# Mutating a nanobody against a Rickettsia head-tail connector protein

The target is a phage gp6-like head-tail connector family protein from Rickettsia.

Target sequence: MFKKNNFQITKIFPQEVWSLEQVKNYMRVEANYDDDLILGLIDAAITAAENFTKLNFISKQIKFVCNIYGKREFLLKYNPVLRILKVTKKFKDQENEITLDDYVIDQNILALTKSLNNEELTVEYISGYDKDNIPHAIKHGIMLHIAEMYDRQAQNCVGLSKEVKNLYLPYRNIRM

Starting nanobody, numbered sequentially along the chain: EVQLVESGGGLVQAGGSLRLSCVASGITIGNGIMAWYRQPPGNERDWVATILGGEPAYADSVKGRFTVSRDNAKNTLYLQMNSLEPEDTATYYCWDGLKKIWGQGTLVTVSS

A model of the two together, with the target as the first chain:
């Protein structure tokens, strides 16, 4: 039987991993004429870190909708799960919020305490990190990667360096 | 000329402690990214710890046992290694992330 899942990003939170000024200070760049380039490199380095680890470091609000079909466990794909905002069930157009006593969350698996047959489950949650909780190894790797790309603009270099990859590997999410 | 020179390695019994030093010359280490790596015999070089400003990060295998720090007045990076295990046996290297410069390494041998 096919399971229909629907994940929708409903909000991307405005947050910084590194500010422009922090990056310029690290790289010892005094002038402003590369500011737009550096901002682009910050975004590129964050994206590369997210793609390599399969984690969100810029937090996103997610809406997940699926049919329960008697299941008790549901995989929340966008990781890490920072917090659950709301869990609702829907049966015959009657929608009710499920309380915290009716489910538990273990990493990215939401588990119901009871089976809920023939109902539609909606989970709204935040995937990501609060700004101050982004792992230092990730922040260090992003800074290294920005500096590596800035150096390589004239040399046409490629990829994540071994040093950057080593900082990201412990956080890599290898789940399906 | 820019150099990183590690010292403090040696032979130690399991459960013991060592403090490694990495003295920089020709550069000021400041608040930039610096790191410790290690190369076990016959293996590739592995990341141990990094520090950016005052914020350290550690490989899982050394969390709670190793502490990275620096003393800008002495232009020196440190690695305090406690509760050493035979698996910690390696040549330890200091690395400067901005200049991408390696030290020559210092050998740590942990006997069981």
């Amino acid at each position: 039987m096919f399971k229909k899942n629907n994940f929708q990003i409903t909000k991307i939170f405005p947050q910084e991993v590194w500010s422009l000024e922090q990056v310029k200070n690290y790289m010892r760049v005094e002038a402003n004429y590369d500011d737009d380039l550096i901002l682009g490199l910050i975004d590129a380095a964050i994206t590369a870190a997210e793609n390599f680890t399969k984690l969100n470091f810029i937090s996103k609000q997610i809406k997940f909708v699926c049919n329960i079909y008697g299941k008790r466990e549901f995989l929340l794909k966008y990781n890490p799960v920072l917090r659950i905002l709301k869990v609702t069930k829907k049966f015959k157009d009657q929608e009710n919020e499920i309380t915290l006593d009716d489910y538990v969350i273990d990493q990215n698996i939401l588990a119901l305490t009871k089976s809920l047959n023939n109902e539609e489950l909606t989970v709204e949650y935040i995937s990501g990190y609060d700004k101050d909780n982004i792992p230092h190894a990730i922040k260090h790797g992003i800074m290294l990667h920005i500096a590596e790309m800035y150096d390589r603009q004239a040399q046409n270099c490629v990829g994540l360096s071994k040093e950057v990859k080593n900082l990201y590997l412990p956080y890599r999410n290898i789940r399906m | 000329e820019v150099q990183l020179v590690e010292s403090g390695g040696g032979l130690v019994q399991a459960g013991g402690s060592l403090r490694l030093s990495c003295v920089a010359s020709g550069i000021t280490i400041g608040n930039g990214i610096m790191a410790w790596y290690r190369q076990p015999p016959g293996n590739e070089r592995d990341w141990v710890a990094t520090i950016l400003g005052g914020e350290p990060a550690y490989a899982d295998s050394v969390k709670g046992r190793f502490t990275v720090s620096r003393d800008n007045a002495k232009n020196t990076l440190y690695l305090q290694m406690n509760s050493l295990e035979p698996e910690d046996t390696a040549t330890y290297y200091c690395w400067d992330g901005l200049k991408k410069i390696w030290g020559q390494g210092t050998l740590v041998t942990v006997s069981s």

All structures and binding outcomes described here come from computation, not from measurement.

## Thr50Gln

The first candidate changes Thr50 in the binder's CDR2, which only grazes target His140 and Leu167. Predicted binding is greatly reduced, and the starting design remains the template. No reliable bound arrangement emerges, perhaps because the longer glutamine does not fit where threonine sits.

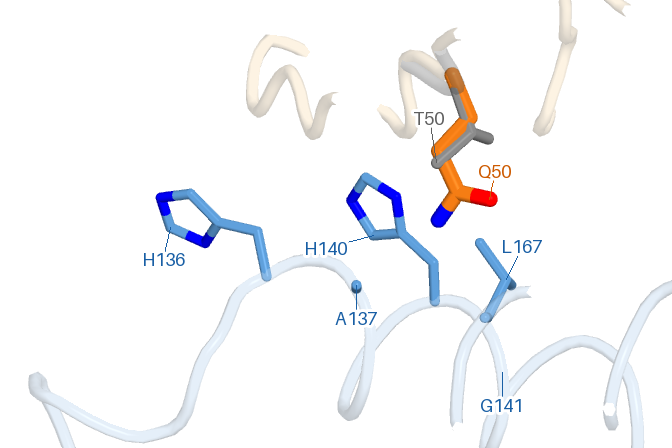
Thr50Gln overlaid on the template's pose near target His140 and Leu167, with the old side chain gray, the new one orange and target residues blue. Here and below, any dashes link polar atoms that lie close in one sampled model; a bond that most other predictions lack is treated as absent in the text.

## Leu52Val + Gly97Ser

Binder Leu52 in CDR2 rests against target Trp18, Tyr26, His140 and Met143, while binder Gly97 in CDR3 brushes target Tyr26 and Leu144. The modelled interface deteriorates sharply, and the pair is discarded. The binder cannot be placed with confidence. Valine may be too short for this largely hydrophobic patch, or serine may crowd a tight spot.

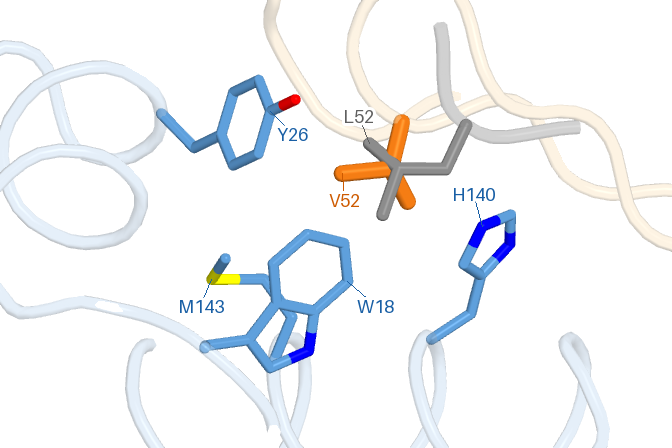
Leu52Val with target Trp18, Tyr26, His140 and Met143.

## Leu52Ile + Leu98Phe

Binder Leu52, on that same patch, now changes together with CDR3 Leu98, which scarcely reaches target Tyr26 and Arg28. Predicted affinity increases, and this candidate becomes the template.

Ile52 keeps the patch contacts except target Trp18, and Phe98 lies against target Tyr26, Met27 and Ala147. Binder Asn31 gains target Tyr26, while binder Ile33 loses target Tyr26 and Met143. The aromatic ring plausibly covers nonpolar surface that leucine missed, although neither mutation is tested alone.

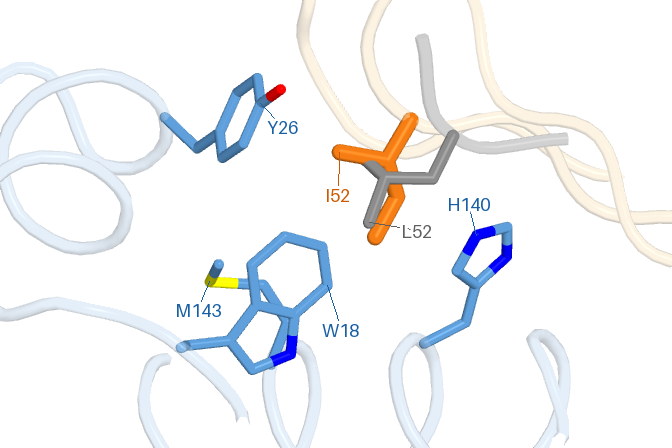
Leu52Ile with target Trp18, Tyr26, His140 and Met143.

## Asn31Asp + Thr50Asn

In the new template, CDR1 Asn31 contacts target Tyr26, and binder Thr50 touches and hydrogen-bonds to target His140. Replacing both is predicted to destabilize the complex severely, so neither change is kept. No dependable pose remains. A charge beside the tyrosine ring or altered hydrogen-bond geometry could be responsible.

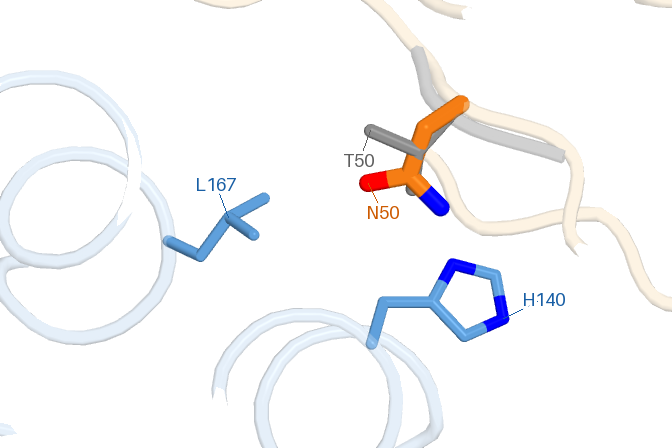
Thr50Asn overlaid on the template's pose, with target His140 and Leu167.

## Phe98Tyr + Lys100Arg

Both mutations lie in CDR3, where Phe98 contacts target Tyr26, Met27 and Ala147, and binder Lys100 forms a salt bridge with target Glu148. The candidate underperforms badly in silico and is dropped. Its placement is uncertain, and this pair alone cannot separate the effect of the added hydroxyl from that of the bulkier cation.

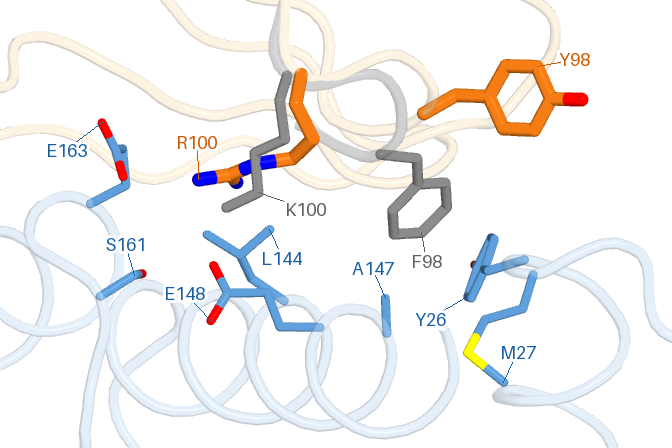
Phe98Tyr + Lys100Arg overlaid on the template's pose, with target Tyr26, Met27, Ala147 and Glu148.

## Lys100His

Histidine replaces the binder lysine that lies along target Glu148 and pairs with its charge. Predicted affinity decreases steeply, and lysine stays. No credible complex is found. Shorter and mostly uncharged at neutral pH, histidine probably cannot stand in for a long cation near this acidic surface.

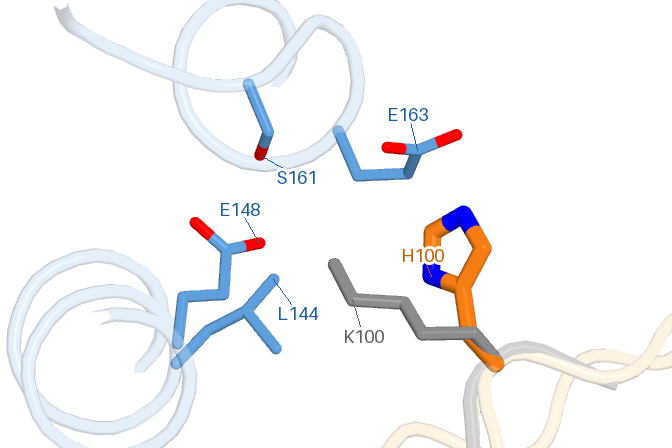
Lys100His overlaid on the template's pose, with target Leu144, Glu148 and Glu163.

## Phe98Tyr

This candidate only adds a hydroxyl to the binder ring facing target Tyr26, Met27 and Ala147. Predicted binding is greatly reduced, and phenylalanine is retained. The pose is again unresolved, so this mutation suffices to explain the loss seen with Phe98Tyr + Lys100Arg. The site likely lacks room or a hydrogen-bond partner for the hydroxyl.

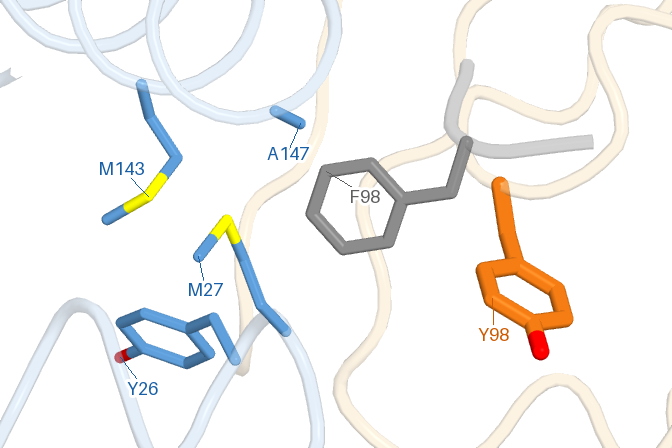
Phe98Tyr overlaid on the template's pose, with target Tyr26, Met27, Met143 and Ala147.

## Gly97Glu

Binder Gly97, in faint contact with target Leu144, acquires an acidic side chain. The modelled interface deteriorates, and the template stands. Glu97 reaches target Ala147 but sits near the like charge of target Glu148, and the binder shifts.

Binder Ile29 and Tyr37 gain hydrogen bonds to target Arg28 and Glu163, respectively, but binder Thr50 loses its bond to target His140. Binder Ile33 trades target His140 and Leu144 for Tyr26. Repulsion and added bulk probably drive the displacement.

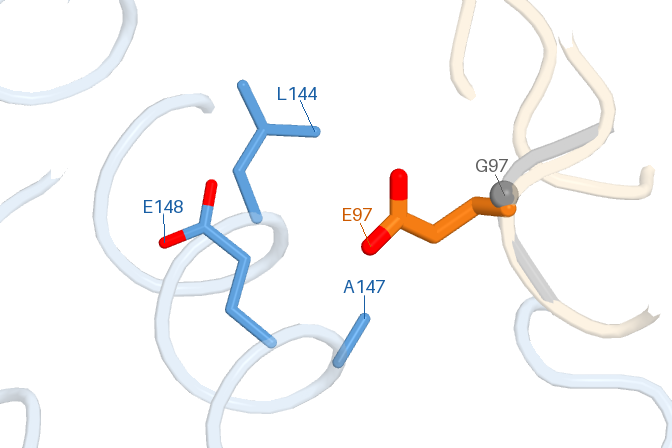
Gly97Glu with the template overlaid on the new pose, beside target Leu144, Ala147 and Glu148.

## Glu55Ser

Binder Glu55 in CDR2 contacts and hydrogen-bonds to target His136, forms a salt bridge with target Lys139, and has a backbone hydrogen bond with target His140. Serine is predicted to destabilize the complex markedly and is not adopted. No trustworthy pose results, suggesting that a small neutral hydroxyl cannot replace the carboxylate.

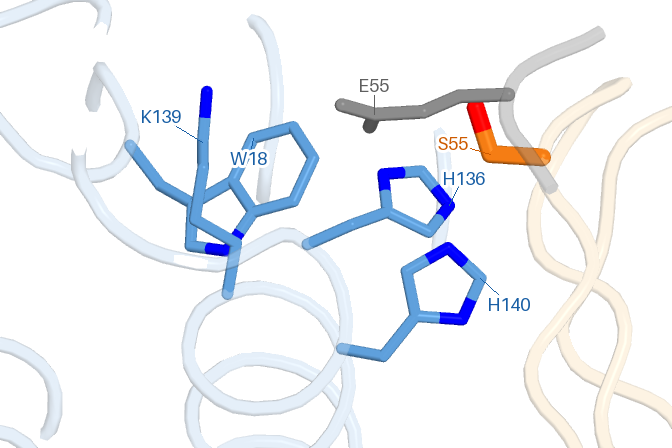
Glu55Ser with target His136, Lys139 and His140.

## Thr28Gln + Thr50Asn

Binder Thr28 in CDR1 has no persistent target contact, whereas binder Thr50 hydrogen-bonds to target His140. Predicted affinity decreases sharply, leaving the template in place. The binder finds no clear position. Every candidate that replaces Thr50 behaves this way, which points to that site, though asparagine is never tested alone.

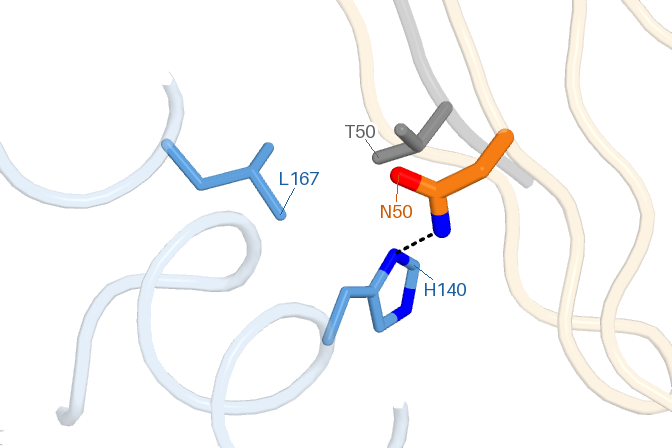
Thr50Asn with target His140 and Leu167.

## Glu55Asp

This mutation shortens the binder's acidic residue that engages target His136, Lys139 and His140. The modelled interface improves, and Asp55 enters the template. It keeps the histidine contacts and adds a hydrogen bond to target His140. The salt bridge disappears, as does a backbone hydrogen bond between binder Pro56 and target His136. The shorter side chain appears to position its carboxylate better for the histidines.

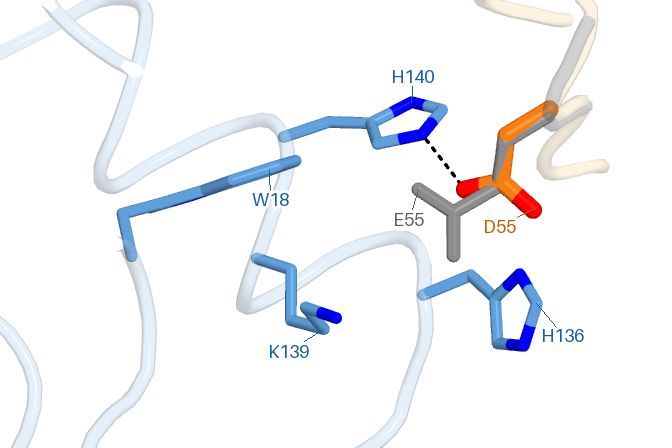
Glu55Asp with target His136, Lys139 and His140.

## Ile52Glu + Asp55Leu

Binder Ile52, here against target Trp18, Tyr26, His140 and Met143, becomes charged, while binder Asp55, bonded to target His136 and His140, becomes nonpolar. The candidate underperforms heavily in silico and is set aside. No convincing pose survives. Either burying a charge in the hydrophobic patch or removing the histidines' polar partner could account for this.

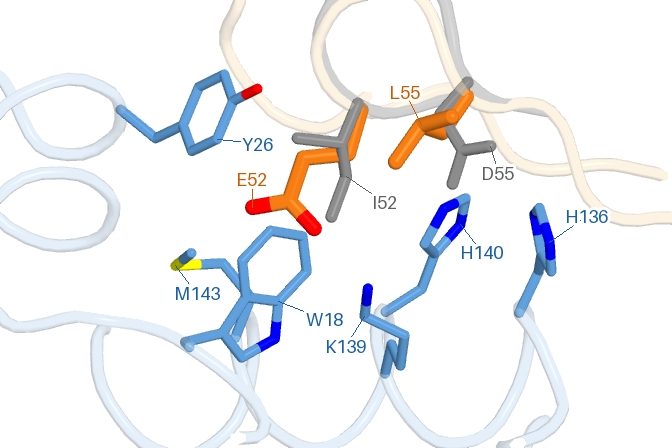
Ile52Glu + Asp55Leu overlaid on the template's pose, with target Trp18, Tyr26, His136, His140 and Met143.

## Ile52Leu + Pro56Leu

Binder Ile52 reverts to leucine on the hydrophobic patch, and leucine also replaces CDR2 Pro56, which skims target His136 and His140. Predicted binding is essentially unchanged, so the template is kept. Both new residues reproduce the old contacts, and binder Asp55 settles against target His140. The patch seems to accept either leucine isomer.

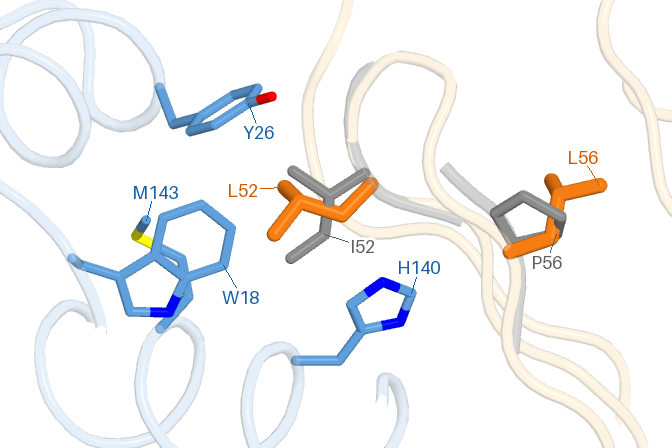
Ile52Leu + Pro56Leu with target Trp18, Tyr26, His140 and Met143.

## Ile33Leu + Ile52Leu

The same reversion accompanies a change at CDR1 Ile33, which contacts target His140 and Leu144. This candidate outperforms the template in silico and replaces it.

Leu52 preserves the patch contacts, and Leu33 retains only target His140. Binder Phe98 exchanges target Met27 for Leu144, and framework Trp102 gains target Glu163. Since the reversion was part of a neutral pair earlier, Leu33 may be letting its neighbours settle better, but its contribution is not isolated.

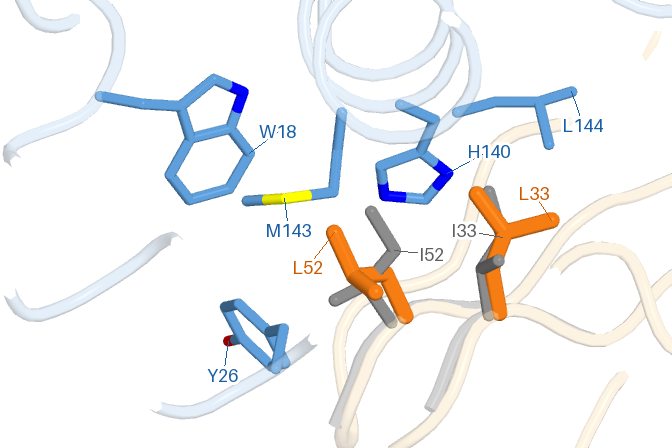
Ile33Leu + Ile52Leu with target Trp18, Tyr26, His140, Met143 and Leu144.

## Gly30Arg + Lys100Arg

Arginine replaces both CDR1 Gly30, which makes no lasting target contact, and binder Lys100, the partner of target Glu148. Predicted binding is reduced, and neither mutation is carried forward.

Arg30 just reaches target Arg28, and Arg100 pairs with target Asp151 instead. Binder Phe98 gains target Arg28 but leaves target Tyr26, Met143 and Leu144. That lost hydrophobic packing may explain the decline.

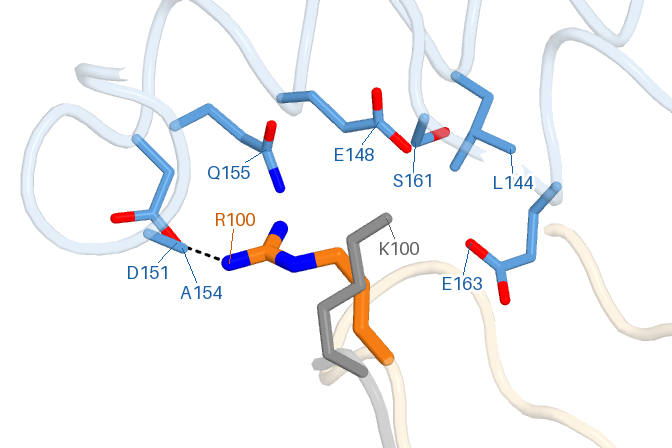
Lys100Arg with target Leu144, Glu148 and Asp151.

## Gly53Val

Binder Gly53 in CDR2 lightly touches target Tyr26. With valine there, predicted affinity decreases, so glycine remains. Val53 makes no consistent contact, binder Asp55 loses hydrogen bonds to target His136 and His140, and binder Phe98 trades target Tyr26 for Met27. New contacts from binder Leu33 to target Tyr26 and binder Pro56 to target His136 do not compensate. Branched valine may distort a loop shape that glycine permits.

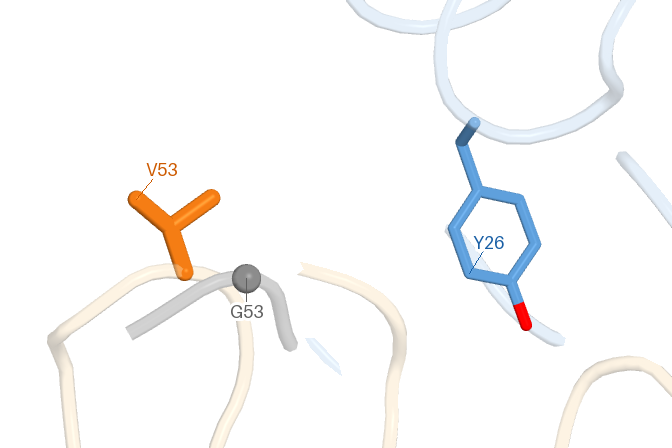
Gly53Val with target Tyr26.

## Lys100Arg

Binder Lys100, salt-bridged to target Glu148, now changes to arginine alone. Predicted binding is about the same, and the template keeps lysine. Arg100 loses the bridge and approaches the like charge of target Arg152, while binder Phe98 swaps target Leu144 for Met27. These contacts do not readily explain the tolerance, though a long cation may matter more than a particular pairing.

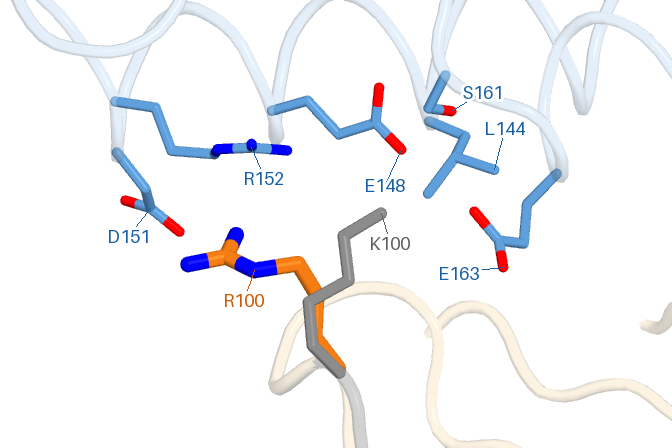
Lys100Arg with target Glu148, Asp151 and Arg152.

## Ile33Leu + Glu55Asp + Leu98Phe

The best design carries these three mutations, with position 52 back at leucine. It far outperforms the starting nanobody in silico, although confidence in its predicted interface is moderate.

Final sequence: EVQLVESGGGLVQAGGSLRLSCVASGITIGNGLMAWYRQPPGNERDWVATILGGDPAYADSVKGRFTVSRDNAKNTLYLQMNSLEPEDTATYYCWDGFKKIWGQGTLVTVSS

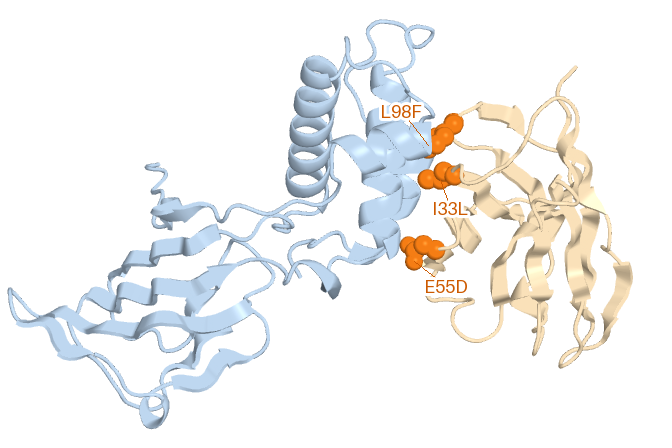
The final complex, with the target pale blue, the binder pale orange and side chains that differ from the start as orange spheres.

The predictions favor a binder with a hydrophobic centre: leucine or isoleucine at position 52 against target Trp18, Tyr26, His140 and Met143, phenylalanine at 98 against target Tyr26, Met143, Leu144 and Ala147, and probably leucine at 33. Around it, they favor threonine at 50 to hydrogen-bond to target His140, aspartate at 55 to engage target His136 and His140, and a long positive side chain at 100 near target Glu148. Binder Trp47, Ala57 and Trp95, along with Tyr37 and Trp102, add packing, but no alternatives are tested there.

The predictions disfavor tyrosine at binder position 98, histidine at 100, amides at 50, loss of the carboxylate at 55, and replacing glycine with valine at 53 or glutamate at 97. A smaller or charged residue at 52 also looks unfavorable, though that evidence comes only from paired mutations.